# Reading a Nanobody Interface, Mutation by Mutation

The surface that the binder covers is largely greasy: helices and neighboring loops present leucines, prolines, a methionine and two tryptophans, with a glutamate at one edge and a lysine at another. It belongs to a DUF4192 family protein from *Tessaracoccus antarcticus*, shown here as a sequence that may be only one domain. The binder is a nanobody, whose three loops, CDR1 to CDR3, do most of the touching. The structures and binding effects described here are computed, not measured; they are plausible, but remain predictions.

Target sequence: MLLSRHVACDDQPGSDPTELALLLQDEELFGEVLAQLSTSSAERLRPRLAAARRVSDDTVAPNVLALLVLACWLDGEGAQQSDCLGQLESLDPCHPLMPLLVAMHHKAAPPGIWDL

Starting binder sequence: QVQLVESGGGSVQAGGSLRLSCVASGDILSIKNMGWFRQAPGKEREGVAALNTVFDVTYYADSVKGRFTVSLDNAKNTVYLQMNSLKPEDTALYYCAASTRWPLHPLKPSKYDYWGQGTQVTVSA

Co-folded model of the target and the binder:
């Protein structure tokens, strides 16, 4: 479907950041990307989400940022994780994932628990 | 396969308290969220309270905030709903539910895969 090129394995180029950012505004497609995030997929998905963030305006950015915070946590990018969480808090402090993302940050939880 | 068994329902006067329990069994390690839902006659099923089993993050419907508390006892694989200051409008069939996914909306019934049989709560004026 439309998401396949955005979540595909690393050897498949073609993820368009603008397309990804816009697709994440659809609740079902957001949930599918969320379901694909794991400690094994974060290495390929984090850069795609970061590119999507860079092309996002303030109305589009919160959903991209929410997934990017999670991807950074899974990929071990603590500095980027903290920065993205701060941006999300500024833009949409009531984002549905905010309670989970804040809890992961405060507890310094190891990313492996996501995959259990 | 996850099995959920509720208990603790009953009748109580307004202002009273009840504690519901839900024992989970089967493939419980796959559970990411557990929640309590309720359905009054002629109404759609609605989310009441939920928690994420990994981070213990809790969620509440606005109508129950400050009155209801959801908690988890991992040793007993049991989720509880403590209901205080009960009102007649809390009268409903209460369901325990579990999801094996990380739901964006933890209080939406459509995000839950496994359901208990329900336990009746009746609050008289």
């Amino acid at each position: 479907m439309l998401l396949s090129r955005h979540v595909a394995c690393d050897d498949q180029p073609g993820s368009d950041p603008t397309e990804l950012a816009l697709l994440l505004q659809d609740e079902e497609l957001f949930g599918e990307v969320l379901a694909q995030l794991s400690t094994s997929s974060a290495e390929r998905l984090r850069p795609r989400l970061a590119a999507a963030r860079r092309v996002s305006d303030d109305t589009v950015a919160p959903n991209v940022l929410a997934l990017l915070v999670l991807a950074c946590w899974l990929d071990g990018e603590g500095a980027q994780q903290s920065d993205c969480l701060g941006q999300l808090e500024s833009l949409d402090p009531c984002h549905p994932l905010m309670p989970l993302l804040v809890a992961m940050h405060h507890k310094a939880a190891p990313p492996g628990i996501w995959d259990l | 396969q996850v099995q959920l068994v509720e208990s603790g329902g009953g009748s109580v006067q307004a202002g009273g308290s009840l504690r519901l329990s839900c024992v989970a069994s089967g493939d419980i390690l796959s559970i990411k969220n557990m929640g309590w839902f309720r359905q009054a006659p002629g109404k759609e099923r609605e989310g009441v309270a939920a928690l994420n089993t990994v981070f213990d993050v809790t969620y509440y419907a606005d109508s129950v905030k400050g009155r209801f508390t959801v908690s988890l006892d991992n040793a007993k694989n049991t989720v509880y709903l403590q209901m205080n200051s009960l009102k007649p409008e809390d009268t409903a069939l209460y369901y325990c539910a579990a999801s094996t996914r990380w739901p964006l909306h933890p209080l939406k019934p459509s995000k839950y895969d496994y359901w208990g049989q329900g336990t009746q709560v009746t609050v008289s004026a």

Residues are numbered sequentially along each chain as shown. In the starting model, binder F55 (CDR2) sits among the target's W73, L100, M104, A109 and I113, and its backbone hydrogen-bonds to K107. Nearby, V54 meets I113, while V57 and Y59 rest against P99. From CDR3, W102 covers L100 and W114, and L104 reaches F30, P96 and L97. H105 and K108 engage the acidic E27, by a hydrogen bond and a salt bridge respectively. K32 (CDR1) hydrogen-bonds to the backbone of L116.

Each variant below is built on the running best, which at first is this starting design.

## 1. Y59L/L104H

Y59L replaces a CDR2 tyrosine that rests against the target's P99. L104H replaces a CDR3 leucine seated among F30, P96 and L97.

In the Y59L/L104H variant, the interaction with the target is predicted to be weakened. Neither new side chain has a reliably modelled position. Histidine is more polar than leucine, which probably suits the greasy surroundings of position 104 less well, though the two mutations cannot be separated. The starting design remains the running best.

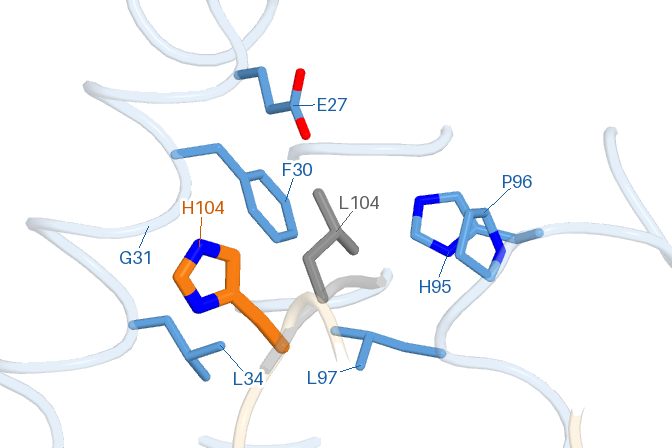
Close-up of L104H, with the old side chain gray, the new one orange, and target residues including E27, F30, P96 and L97 blue. Only one of the repeated predictions is pictured each time, with dashes for its possible hydrogen bonds; the text counts only contacts that most of the models share.

## 2. V57F/W102L

V57F enlarges a CDR2 side chain that touches the target's P99. W102L swaps the CDR3 tryptophan lying over L100 and W114 for a smaller, non-aromatic residue.

V57F/W102L in the binder, when compared with the running best, is predicted to produce much looser binding. The model places neither replacement with confidence. One plausible cost is the loss of the broad aromatic face that W102 offers the target, but V57F may contribute as well. The running best is unchanged.

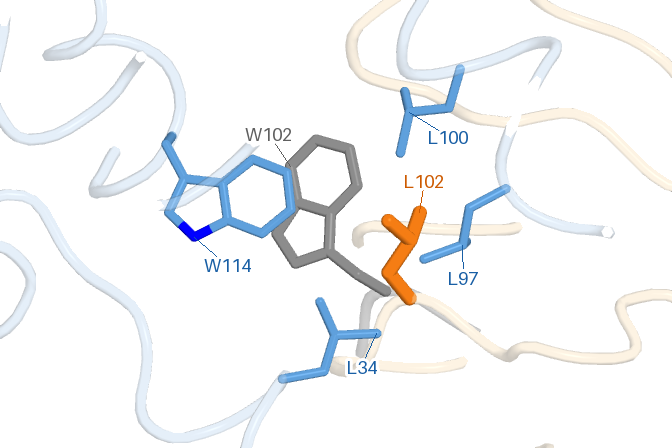
Close-up of W102L beside target residues L34, L97, L100 and W114.

## 3. N33Y/W102Y

N33Y alters a CDR1 residue with no steady contact to the target. W102Y exchanges one aromatic residue for another at the CDR3 position facing L100 and W114.

The binder with N33Y/W102Y should, by prediction, bind the target more avidly than the running best. Y102 keeps its contact with W114 but not with L100, which Y33 now grazes. Elsewhere, D56 of the binder forms a salt bridge with the target's K107 and L104 reaches E27, while F55 loses A109. The new pairing of opposite charges may help. Both mutations are carried forward.

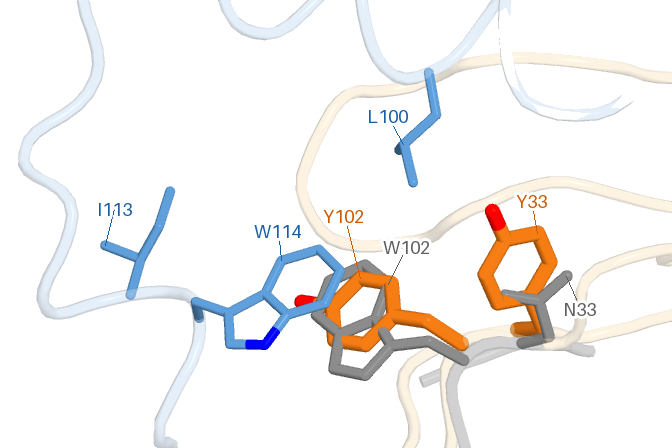
Close-up of W102Y and N33Y near target residues L100, I113 and W114.

## 4. F55W/D56L

F55W puts a larger aromatic residue at the CDR2 position surrounded by the target's W73, L100, M104, K107 and I113. D56L replaces the aspartate now paired with K107.

Binding with F55W/D56L is predicted to worsen markedly. No dependable placement emerges for either new side chain. Leucine carries no charge and so cannot keep the salt bridge to K107, a likely part of the loss; how much the bulkier W55 adds is unknown. The running best stays as it was.

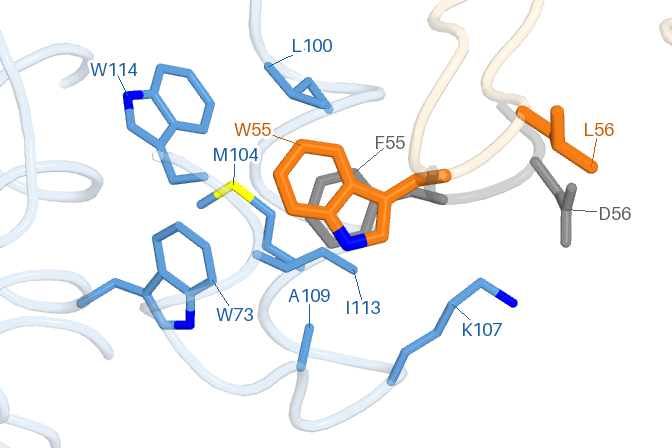
Close-up of F55W and D56L with target residues including W73, L100, M104, K107 and I113.

## 5. N52W/F55Y

N52W introduces a large aromatic side chain at a CDR2 position that only grazes the target's L100. F55Y adds a hydroxyl to the phenylalanine held by W73, L100, M104, K107 and I113.

Variant N52W/F55Y is annotated, on prediction alone, as affinity-lowering. W52 does gain contacts with L100, M104 and I113, yet Y55 is left with K107, A109 and I113. The D56 salt bridge to K107 and the L104 contact with E27 also disappear. The added bulk at 52 seems to come at the expense of its neighbors. Neither mutation is kept.

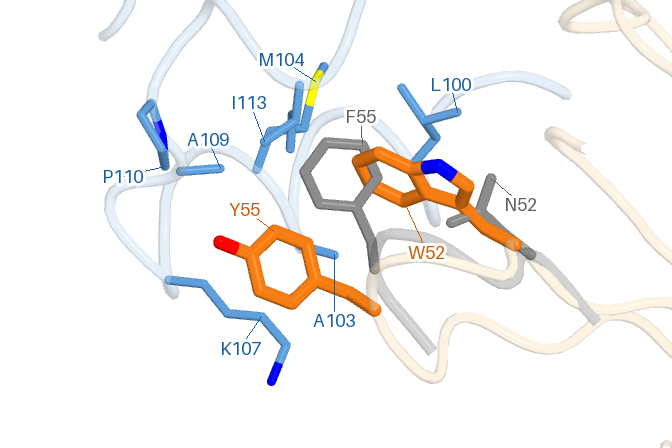
Close-up of F55Y and N52W around target residues including L100, M104, K107 and I113.

## 6. P103V/K108R

P103V changes a CDR3 residue lightly touching the target's L97. K108R replaces one positively charged residue with another at the position bridged to E27.

P103V/K108R likely favors complex formation, with a large predicted gain. R108 retains the salt bridge to E27, as its charge would suggest, and V103 lightly touches both L34 and L97. N52 and V57 now contact L100, and Y102 contacts L34; H105 gives up its packing against E27 but not its hydrogen bond. The extra nonpolar contacts may explain the gain, without showing which mutation brings it. Both join the running best.

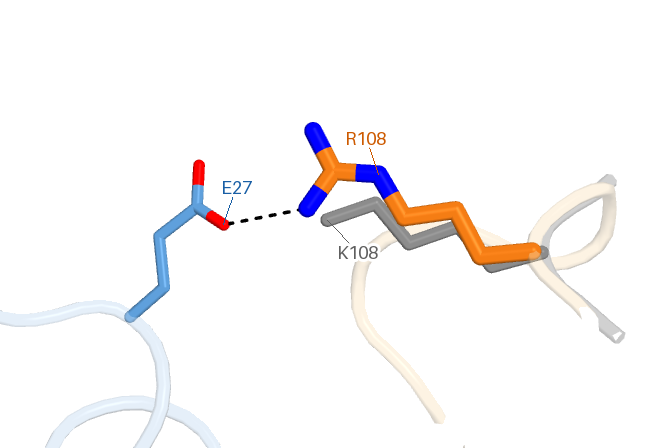
Close-up of K108R facing target residue E27.

## 7. F55V/L104V

F55V trims the CDR2 phenylalanine that contacts the target's W73, L100, M104, I113 and W114. L104V shortens the CDR3 leucine that reaches E27, F30, P96 and L97.

In the F55V/L104V variant, the interaction with the target is predicted to be greatly weakened. V55 touches A103 and has a backbone hydrogen bond to K107, but the wide phenylalanine contact is gone. V104 keeps F30 and P96 only, and N52 and V57 both lose L100. Two smaller side chains probably leave greasy surface poorly covered. The running best is retained.

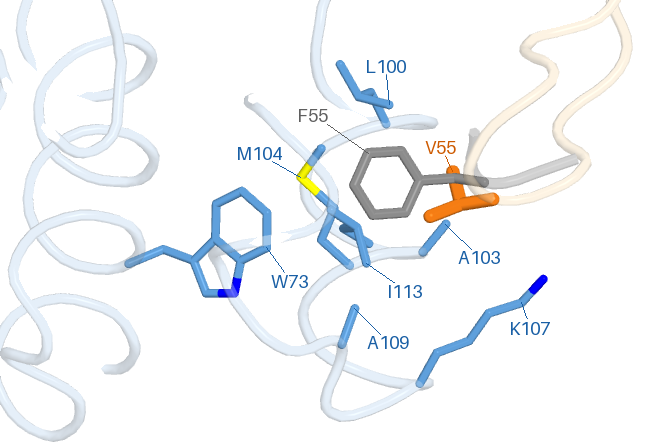
Close-up of F55V with target residues including W73, L100, A103, M104 and I113.

## 8. K32F/H105M

K32F removes the CDR1 lysine whose side chain hydrogen-bonds to the backbone of the target's L116. H105M removes the CDR3 histidine that hydrogen-bonds to E27 and lies against P96.

K32F/H105M in the binder, when compared with the running best, is predicted to produce far looser binding. Neither substitute settles into a trustworthy position. Phenylalanine and methionine are poor stand-ins for hydrogen-bonding side chains, so lost polar contacts are a reasonable, though unseparated, explanation. The running best does not change.

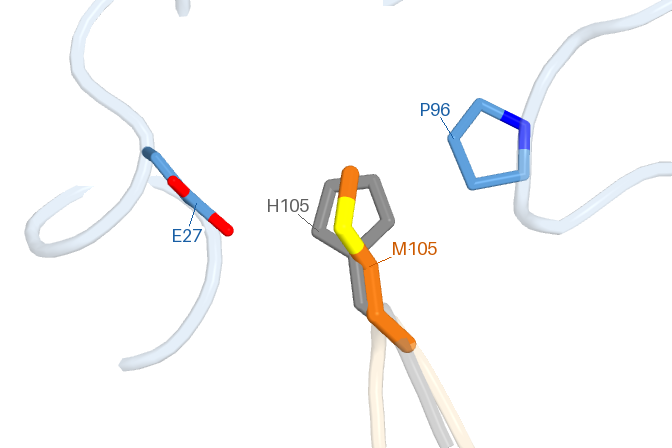
Close-up of H105M next to target residues E27 and P96.

## 9. N52V/L104E

N52V substitutes a nonpolar residue at the CDR2 position touching the target's L100. L104E places a negative charge where leucine meets E27, F30, P96 and L97.

The binder with N52V/L104E should, by prediction, bind the target far less avidly than the running best. V52 still touches L100. E104 keeps F30 and L97 but now lies close to E27, another negative charge, and repulsion between them is the likeliest problem. The V57 contact with L100 and a salt bridge from binder K111 to target E28 are also lost. Neither mutation advances.

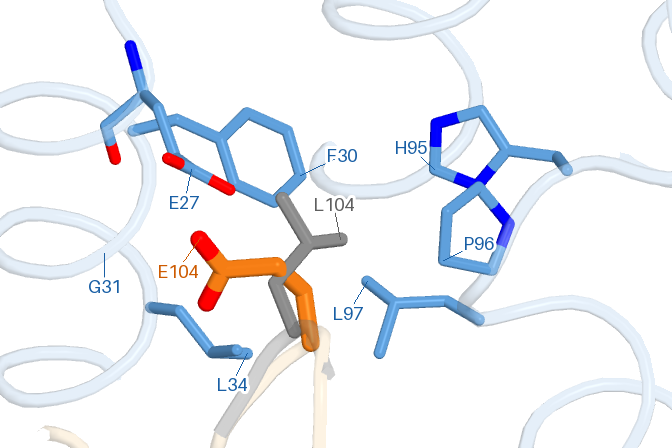
Close-up of L104E among target residues including E27, F30, P96 and L97.

## 10. N52R/F55Y

N52R brings a long, positively charged side chain to the CDR2 position beside the target's L100. F55Y again adds a hydroxyl to the phenylalanine, which here contacts W73, L100, M104, I113 and W114.

Binding with N52R/F55Y is predicted to worsen severely. Both new side chains lack a well-defined modelled position. Placing charge at 52 and a polar group at 55 probably fits poorly with these mainly nonpolar neighbors, but the separate shares are unknown. The running best stands.

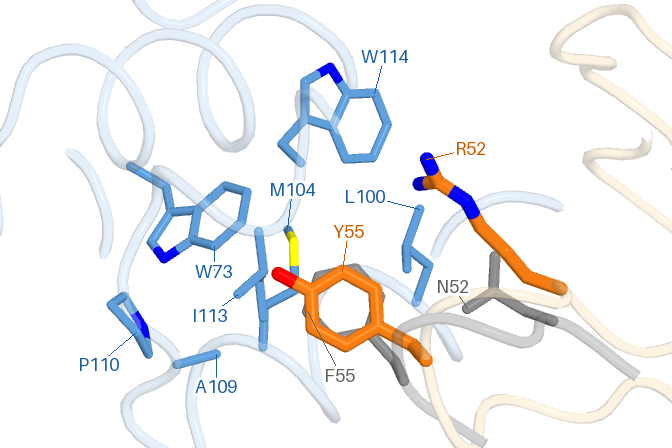
Close-up of F55Y and N52R near target residues including W73, L100, M104, I113 and W114.

## 11. V54I/Y59E

V54I slightly enlarges the CDR2 valine that meets the target's I113. Y59E replaces the tyrosine against P99 with an acidic residue.

Variant V54I/Y59E is annotated, again by prediction, as affinity-lowering. I54 preserves the contact with I113, whereas E59 makes no steady contact and N52 loses L100. A charged glutamate is a poor replacement for an aromatic ring against proline, which may account for much of the decline. The running best remains in place.

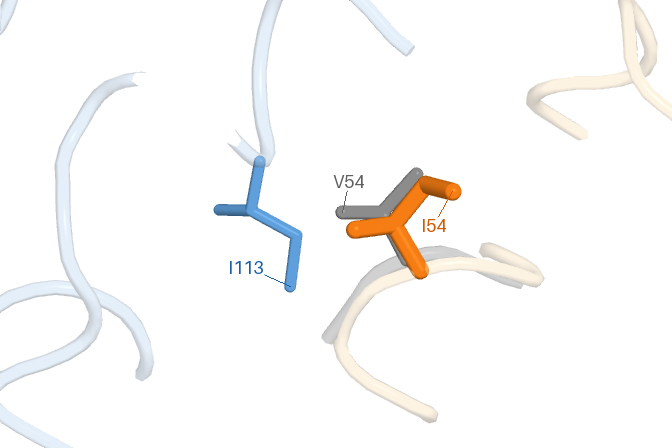
Close-up of V54I against target residue I113.

## 12. V54I/Y102V

V54I returns at the CDR2 position facing the target's I113. Y102V removes the CDR3 tyrosine that contacts L34 and W114 and hydrogen-bonds to the backbone of W114.

V54I/Y102V likely disfavors complex formation, according to the model. I54 touches I113 and W114, and V102 still reaches L34 and W114. Valine, however, has no hydroxyl with which to keep the hydrogen bond. R101 gains A35, but K32 loses its bond to L116, F55 loses I113 and V57 loses L100. The lost polar contacts may outweigh the gains. Neither mutation is adopted.

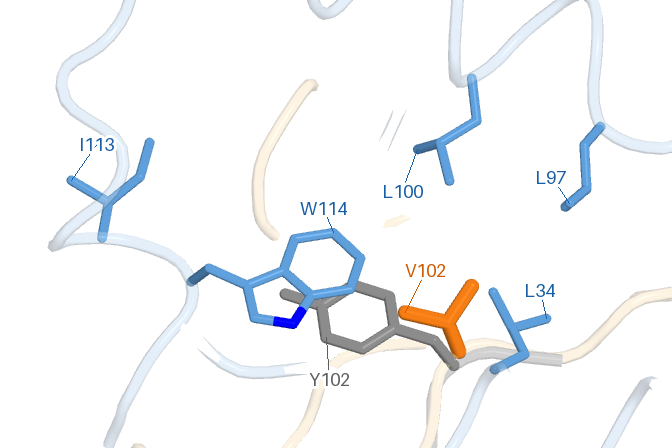
Close-up of Y102V around target residues including L34, L100, I113 and W114.

## 13. N52M/Y102V

N52M puts a longer, nonpolar side chain at the CDR2 position touching the target's L100. Y102V again replaces the tyrosine that contacts L34 and W114 and hydrogen-bonds to W114's backbone.

In the N52M/Y102V variant, the interaction with the target is predicted to be substantially weakened. M52 touches L100 and W114, V102 keeps L34 and W114, F55 gains A109, and R101 gains A35. K32 even acquires a hydrogen bond to the backbone of W114. Losing the Y102 hydrogen bond and V57's contact with L100 may matter, but these contacts do not fully explain so large a drop. The running best holds its place.

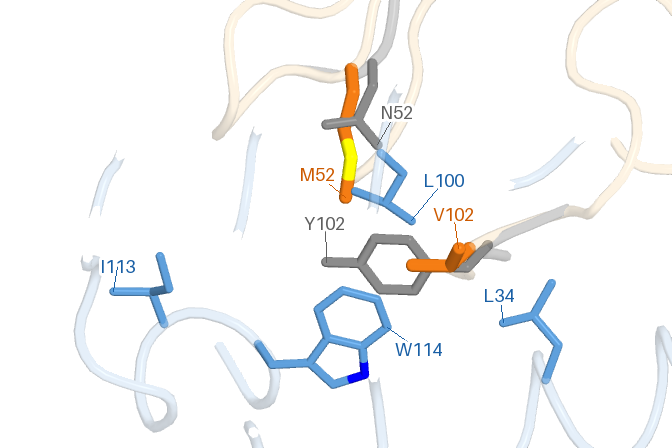
Close-up of Y102V and N52M beside target residues L34, L100, I113 and W114.

## 14. Y102D/V103D

Y102D replaces the CDR3 tyrosine bound to L34 and W114 of the target. V103D changes its neighbor, which lightly touches L34 and L97.

Y102D/V103D in the binder, when compared with the running best, is predicted to produce much looser binding. Neither aspartate is confidently positioned. Two adjacent negative charges are likely a bad match for a surface of leucines and tryptophan. The running best is still the one carrying N33Y, W102Y, P103V and K108R.

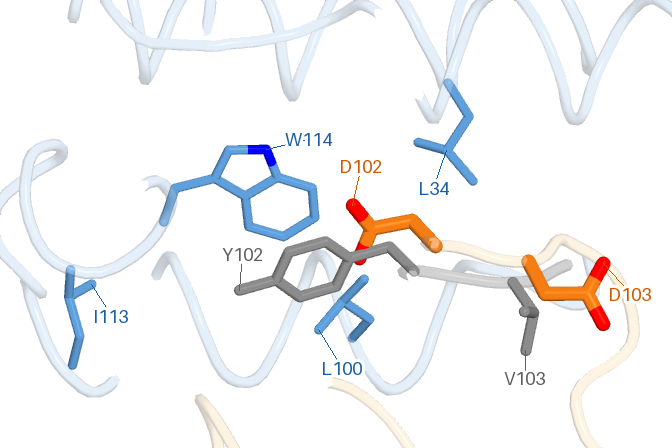
Close-up of Y102D and V103D with target residues L34, L100, I113 and W114.

## 15. N52Q/K111E

N52Q lengthens a polar CDR2 side chain that touches the target's L100. K111E reverses the charge of a CDR3 residue that forms a salt bridge with E28.

The binder with N52Q/K111E should, by prediction, bind the target more avidly than the running best. Q52 maintains the L100 contact, E111 has no steady contact, and H105 regains its packing against E27. The lost salt bridge makes the improvement hard to explain from contacts alone. Both mutations are carried forward.

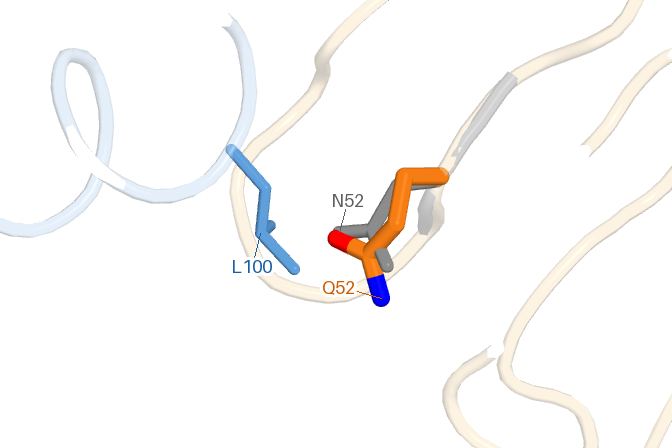
Close-up of N52Q beside target residue L100.

## The best design overall

The best design is this last one, which combines N33Y, N52Q, W102Y, P103V, K108R and K111E. It is predicted to bind far better than the starting design.

Final binder sequence: QVQLVESGGGSVQAGGSLRLSCVASGDILSIKYMGWFRQAPGKEREGVAALQTVFDVTYYADSVKGRFTVSLDNAKNTVYLQMNSLKPEDTALYYCAASTRYVLHPLRPSEYDYWGQGTQVTVSA

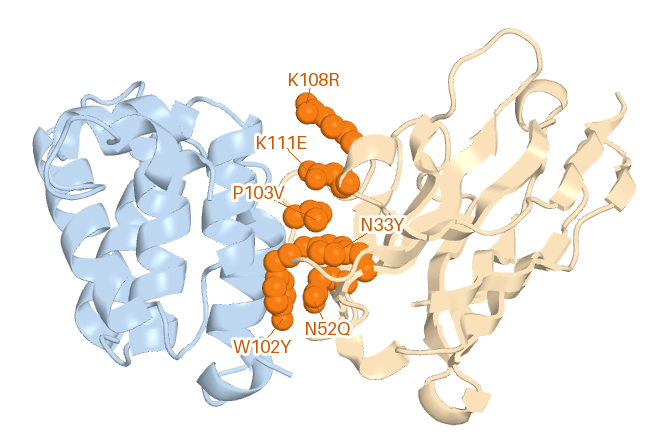
The whole final complex, with the target pale blue, the binder pale orange, and the side chains that differ from the start shown as orange spheres.

## What this target wants from a binder

The predictions favor a broad nonpolar core ringed by a few well-placed polar contacts. At its center is F55, against W73, L100, M104, K107, I113 and W114. Tryptophan, tyrosine and valine there all appear in weaker variants, though always with a second mutation. L104 fills the patch formed by F30, P96 and L97; histidine, valine and glutamate each accompany a decline, so a leucine-sized nonpolar side chain looks safest.

Position 102 appears to want tyrosine, which can cover L34 and W114 while hydrogen-bonding to W114's backbone. Leucine, valine and aspartate all occur in losing pairs. V54, V57 and Y59 support the core through I113, P99 and L100, and no replacement tried at them accompanies a gain.

At the edge, the predictions favor a positive charge at 108 to pair with E27, H105 to hydrogen-bond with the same glutamate, and K32 to reach the backbone of L116. Position 52 does best with a modest polar residue: glutamine belongs to an improved pair, while tryptophan, valine, arginine and methionine do not. Position 111 seems able to give up its salt bridge, at least alongside N52Q.

The main things to avoid are negative charge near E27 or within the greasy patch, and trimming the large side chains that cover it. New contacts are no guarantee either, since several weaker variants gain some while losing others. Because every variant pairs two mutations, these lessons are predicted tendencies, not proven effects of single residues.